# Shaping a minibinder against a bacterial DUF1273 protein

Our target was a bacterial DUF1273 domain-containing protein, possibly one domain of a longer chain.

Target sequence: MANEAELRLHRCCFTGHRPEKLNRSEVEIKKDLEGAILQAIDDGFVTFITGMARGVDIWAGEIILQLRKNNPNLHLIAASPYDGFESRWSADWQRRYKDILDQADLVRFVCNGYSKSCFQIRNEWMVNRSARVIAVYNGEPGGTRNTIEYAERNKVECFKI

The site centered on the target's strand residues L106 to F109, flanked by H75, I77 and helical residues including L7 and L101. We began with a 65-residue helical binder.

Starting sequence: MKKLTKKEKEEARKFLKFTFKEAFKPEGKAYTKAEIKSLGLDNLTDADLKFYYKKFLKYKAKKSK

Modelled complex:
């Protein structure tokens, strides 16, 4: 049977700045994100873990769900930081969040509720179970940079786009 | 949401493991304790259990008719 080191070799997770912090169009970001996902699939990755945040995480989840229609070996794991994470978002973002939870192959609410550390706990949960991070990163400090640095310290390959 | 009873929590755990085995059963590989432990399926939050109990009820209602 495969051990954890072998299990994580086919898992890829995501991190990225919130949409309002990116100076790139949504169309450009989604195109680059899909390209990185397709490259990961070509490299042998089959399981994708999304953190469920607005922007990159939701876009990545939607891309995986679309690709899974023609590649049933693809798996999506939704790792939300806590129940109610979406509660203050617009109706459109809440609907997209719930649609992903309904269709994901596994759903985890990593923490029991909001705390100052819940987002970092969720991010580390994902990186610890992955062999690659696809990062939509503009160089600025913040949660995405912290996750990239965590991944690099733990020898998890980061694909920055 | 209402707090789940002990029996409802157990049903949620069973249903999660059932759906996980069906979703992550590639090419005849046996489901392993390592995969359960890796994804934290032995240490579910209350939110996890509530979510999967609701999924179980939907599954059961669909199956009954």
């Amino acid at each position: 049977m495969a051990n954890e080191a072998e299990l994580r070799l086919h898992r890829c997770c995501f991190t990225g700045h919130r949409p309002e912090k990116l100076n790139r169009s949504e169309v450009e970001i989604k195109k680059d994100l899909e390209g990185a996902i397709l490259q990961a699939i070509d490299d042998g990755f089959v399981t994708f873990i999304t953190g469920m945040a607005r922007g990159v995480d939701i876009w990545a989840g939607e891309i995986i769900l679309q690709l899974r229609k023609n590649n049933p070996n693809l798996h999506l794991i939704a790792a939300s930081p806590y129940d109610g994470f979406e509660s203050r978002w617009s109706a459109d973002w809440q609907r997209r969040y719930k649609d992903i939870l309904d269709q994901a192959d596994l759903v985890r609410f990593v923490c029991n509720g909001y705390s100052k550390s819940c987002f970092q706990i969720r991010n580390e949960w994902m990186v610890n179970r992955s062999a690659r991070v696809i990062a939509v990163y503009n160089g600025e400090p913040g949660g995405t940079r912290n996750t990239i640095e965590y991944a690099e310290r733990n020898k998890v390959e980061c694909f920055k786009i | 949401m209402k707090k789940l009873t002990k029996k409802e929590k157990e049903e949620a755990r069973k249903f999660l493991k059932f759906t996980f085995k069906e979703a992550f059963k590639p090419e005849g590989k046996a489901y392993t304790k390592a995969e359960i432990k890796s994804l934290g399926l032995d240490n579910l939050t209350d939110a996890d259990l509530k979510f999967y109990y609701k999924k179980f009820l939907k599954y059961k209602a669909k199956k009954s008719k």

All structures and binding effects here were computed, not measured. Each variant was built on the current lead, initially this design.

## 1. L39->E, L41->D, T45->Q, D48->E

Binder L39 and L41 rested on target L106, T45 hydrogen-bonded to target F109's backbone, and D48 paired with target R108. This variant was predicted to bind far less tightly than the current lead. E48 kept the salt bridge, but E39 and D41 disengaged and the binder shifted, probably because carboxylates suit that hydrophobic patch poorly.

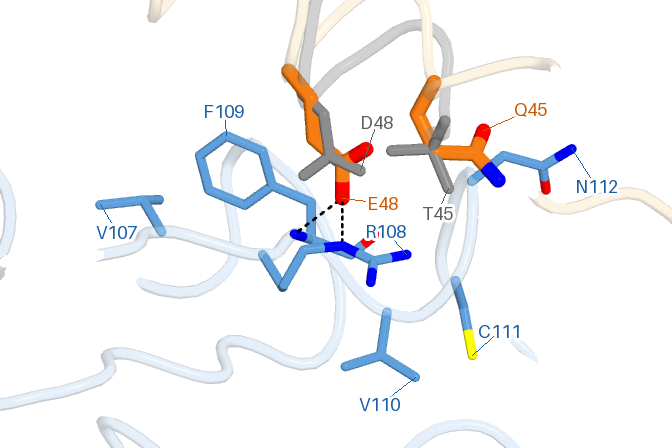
D48->E and T45->Q beside target V107 to N112, with old side chains gray, new ones orange and target residues blue. Each close-up shows one of several predicted models, with close polar atoms joined by dashes; the discussion ignores those that don't recur across predictions.

## 2. L16->F, A23->E, A34->S, E35->D

Binder L16, A23 and E35 touched target L106, D105 and L7, respectively; A34 grazed the surface. In the predictions, this set underperformed the current lead. D35 paired with target R11 but left L7, while E23 approached target D105, suggesting charge repulsion.

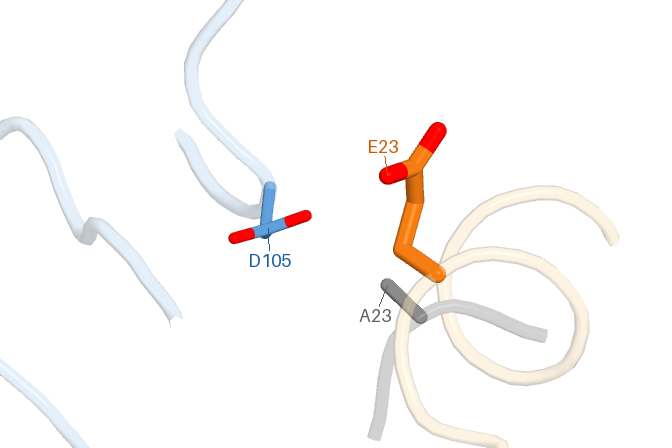
A23->E beside target D105.

## 3. L44->Y, D46->E, Y52->F, K55->L

Binder L44 leaned on target R108, D46 and Y52 hydrogen-bonded to target N112 and V107, and K55 brushed target D102. Swapping in these mutations left a much weaker predicted binder. No reliable arrangement emerged, so contacts could not explain why.

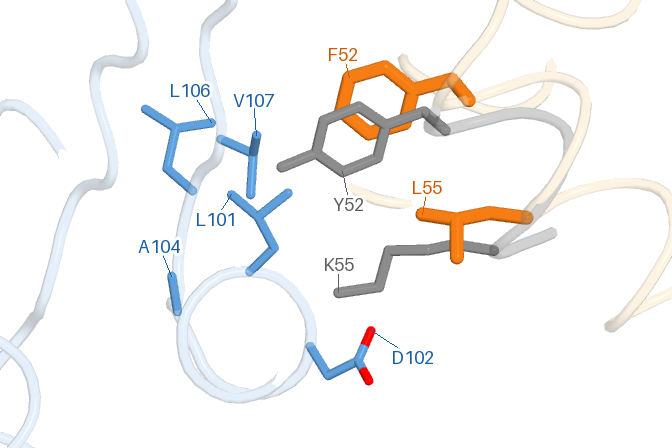
Y52->F and K55->L with target L101, D102 and V107.

## 4. E27->H, L41->V

Binder E27 had no lasting contact, and L41 lay against target L106. Against the current lead, the computed advantage went to the variant. H27 nestled against target H75 and hydrogen-bonded to it, plausibly helping, while V41 preserved the hydrophobic contact. Binder Y31 also reached target L7. We carried both mutations forward.

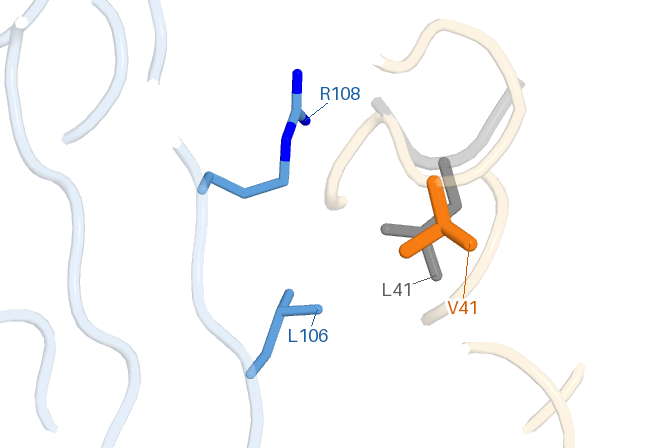
L41->V beside target L106 and R108.

## 5. E35->H, D46->F, F51->Y, Y52->L

Binder E35 now paired with target R11, D46 bonded to target N112, F51 covered target L101, V107 and F109, and Y52 bonded to V107's backbone. Carrying these mutations, the binder was greatly impaired in predicted binding. Y51 added a hydrogen bond, but H35 lost the salt bridge and L52 detached, losses that may have outweighed it.

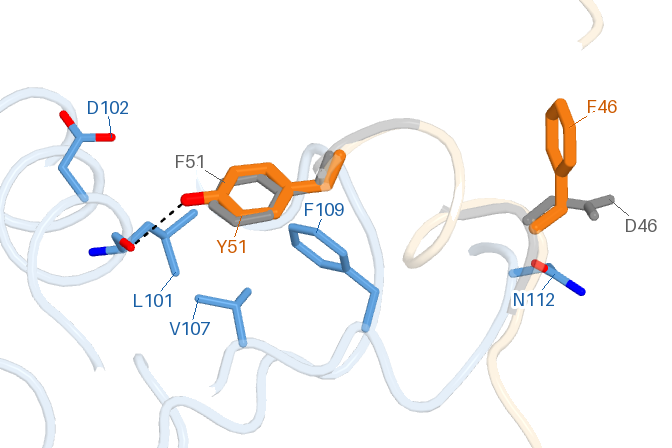
F51->Y and D46->F near target L101, V107, F109 and N112.

## 6. K14->E, L16->V, A30->G, T32->V

Of these binder residues, only L16 steadily touched the target, at L106. The variant was expected to bind more tightly than the current lead, and replaced it. V16 only skimmed L106, and binder A34 met target A2; the contacts did not really explain the gain.

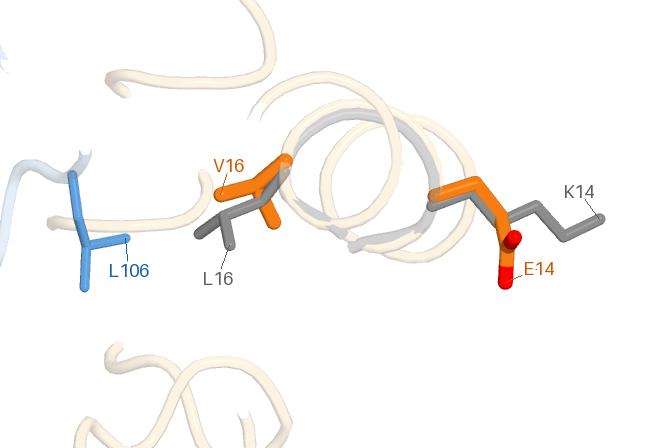
L16->V and K14->E, with target L106.

## 7. A23->F, H27->E, E35->F, F51->R

Binder A23, H27, E35 and F51 engaged target D105, H75, R11 and the L101 patch, respectively. This set fell far short of the current lead in modelled binding. F35 spread across target I77, L106 and W125, but the binder moved and F23 and E27 made no lasting contact. The new packing apparently could not compensate.

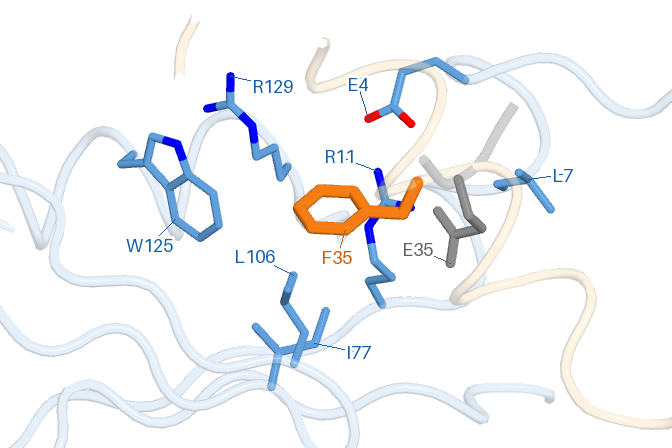
E35->F among target R11, I77, L106, W125 and R129.

## 8. F24->V, E35->P, G40->F, F51->M

Binder F24 touched target H75, E35 paired with target R11, G40's backbone bonded to target R108, and F51 covered the L101 patch. Introducing these mutations greatly weakened predicted binding. The binder shifted, V24 let go, and M51 missed L101. Proline may also have distorted the second helix.

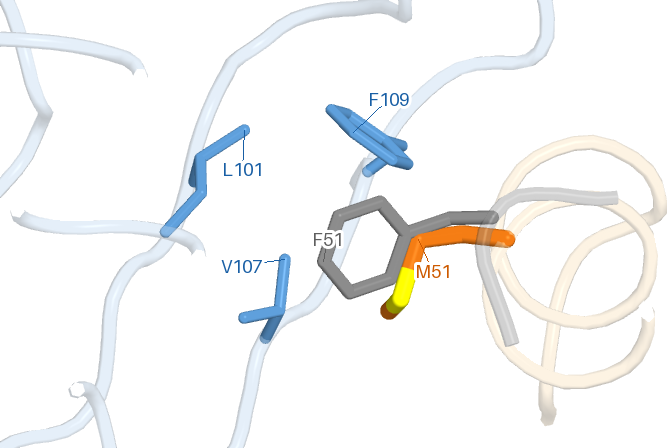
F51->M beside target L101, V107 and F109.

## 9. A23->Q, E35->R, L39->F, F51->L

Binder L39 sat among target R11, I77 and L106, while A23, E35 and F51 held their earlier contacts. The computed comparison heavily favored the current lead. The variant had no dependable placement, leaving crowding by F39 or repulsion between R35 and target R11 as guesses.

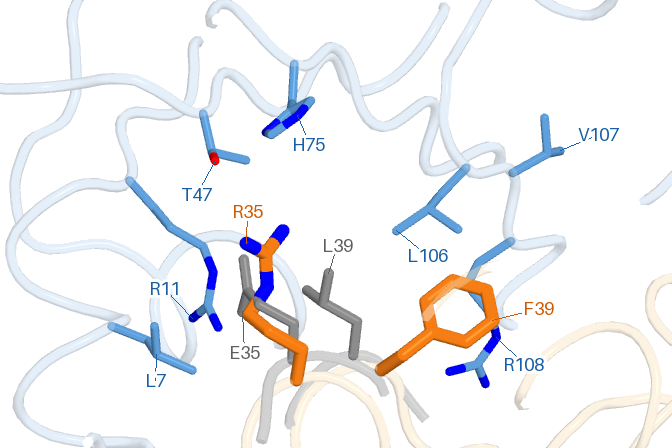
L39->F and E35->R near target L7, R11 and L106.

## 10. H27->E, D48->E

Binder H27 bonded to target H75, and D48 to target R108 and F109's backbone. With both mutations, predicted binding was essentially unchanged. The glutamates preserved those polar interactions, which probably explained the tie. We kept the current lead.

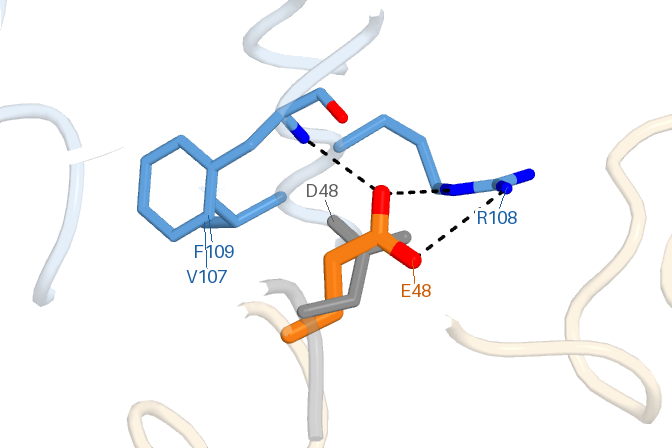
D48->E beside target V107, R108 and F109.

## 11. L44->I, K55->I

Binder L44 lay along target R108, and K55 now hydrogen-bonded to target D102's backbone. The variant was predicted to bind less tightly than the current lead. I44 retained its contact, but I55, lacking a side-chain donor, lost its bond, a plausible cause.

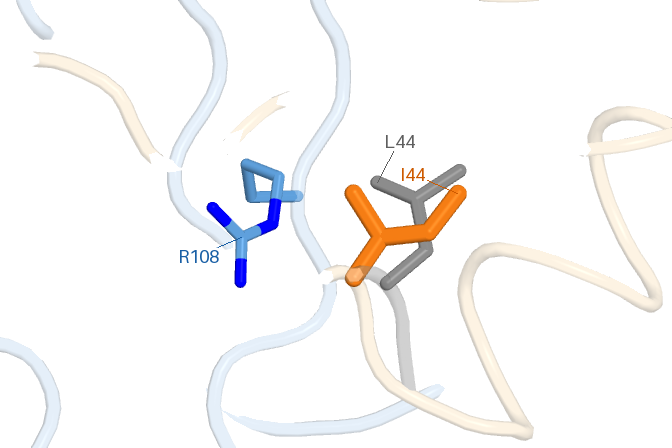
L44->I beside target R108.

## 12. K21->S, P26->A, D48->E, K65->Q

Binder K21 and K65 had no steady partners, P26 grazed target N73, and D48 paired with target R108. This set outperformed the current lead computationally and took its place. E48 kept its polar bonds and added packing against target F109. However, D48->E had also appeared in a tie, so we could not credit it alone.

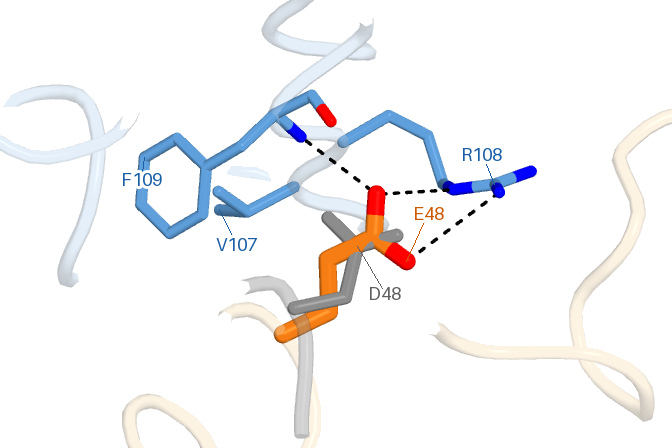
D48->E with target V107, R108 and F109.

## 13. E48->L, Y52->H

Binder E48 bonded to target R108 and F109, and Y52 to target V107. Swapping in this pair produced a weaker predicted binder. L48 made only packing contacts and H52 lost touch, suggesting that hydrophobic contact could not replace polar bonds along this strand.

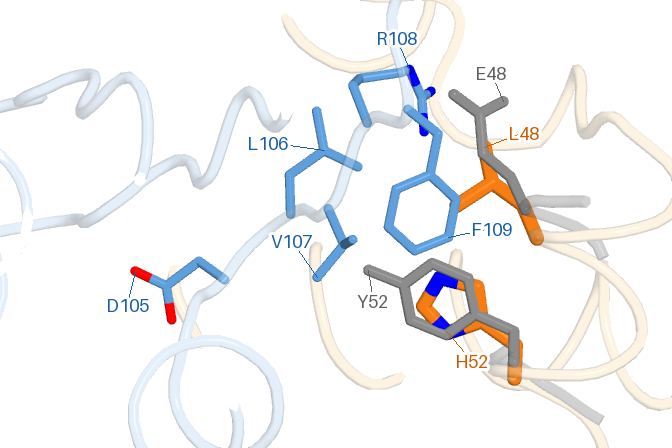
E48->L and Y52->H along target D105 to F109.

## 14. A23->F, G30->F, E35->F, E48->D

Binder A23 touched target D105, G30 had no partner, and E35 and E48 paired with target R11 and R108. In modelled binding, the current lead won by a wide margin. D48 kept its salt bridge, but F35 scarcely reached the target and binder H27 lost its bond to H75. Those losses were plausible contributors.

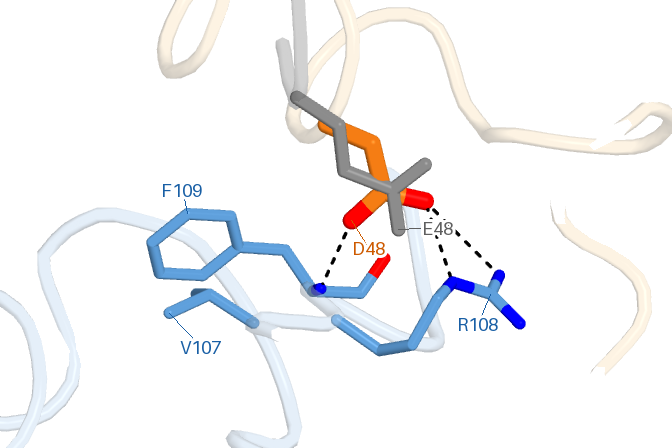
E48->D beside target V107, R108 and F109.

## 15. S38->Q, F51->L

Binder S38 hydrogen-bonded to target E4 and R11, and F51 covered target L101, V107 and F109. Carrying this pair, the binder roughly matched the current lead in predicted affinity. L51 gave up L101, while Q38 bonded to both partners and added packing, perhaps offsetting that loss. Neither mutation was retained.

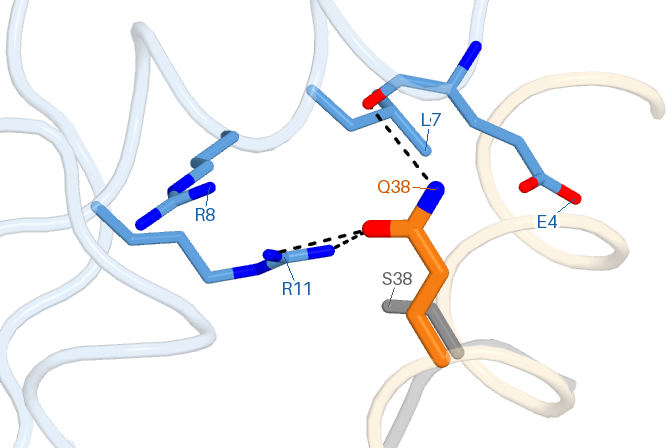
S38->Q among target E4, L7, R8 and R11.

## 16. Y31->R, E48->K

Binder Y31 rested on target L7, and E48 paired with target R108. The variant was expected to bind far less tightly than the current lead. R31 still touched L7, but K48 put positive charge beside R108 and lost the bond to target F109, likely turning attraction into repulsion.

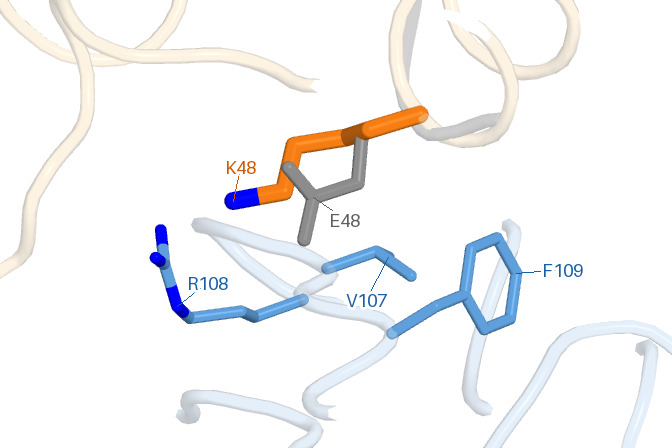
E48->K beside target V107, R108 and F109.

## 17. E35->M, F51->I

Binder E35 engaged target L7 and R11, and F51 spanned target L101, V107 and F109. This pair trailed the current lead badly in predicted binding. M35 kept only L7 and I51 only F109, so lost charge pairing and reduced coverage may both have mattered.

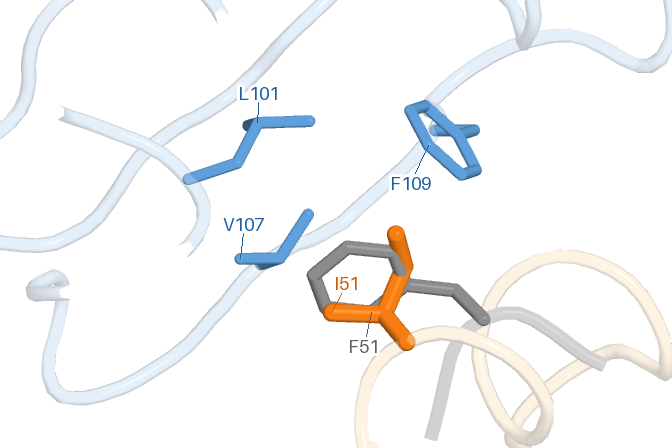
F51->I beside target L101, V107 and F109.

## What the predictions favored

Variant 12, which included the mutations from variants 4 and 6, was the best overall. Its modelled interface was confident, and its predicted binding far exceeded the starting design's.

Final sequence: MKKLTKKEKEEAREFVKFTFSEAFKAHGKGYVKAEIKSLGVDNLTDAELKFYYKKFLKYKAKKSQ

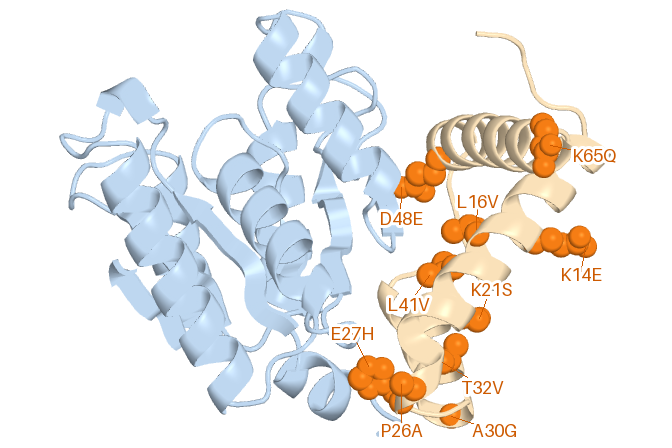
The final complex, with the target pale blue, the binder pale orange and side chains differing from the start as orange spheres.

Because mutations came in groups, individual preferences remained inferences. The predictions favored hydrophobic binder residues F20, L39 and V41 around target L106, and F51 across L101, V107 and F109, with leucine tolerated there alongside Q38. They favored glutamate at binder 35, facing target R11, and an acid at 48, facing R108. Hydrogen bonds completed the interface: binder H27 to target H75, serine or glutamine at 38 to E4 and R11, and Y52 and K55 to the backbones of V107 and D102.

The predictions argued against acids at binder 39 and 41, an acid at 23 beside target D105, and positive or hydrophobic residues at 48. Every variant that replaced binder E35 or Y52 was predicted to bind more weakly.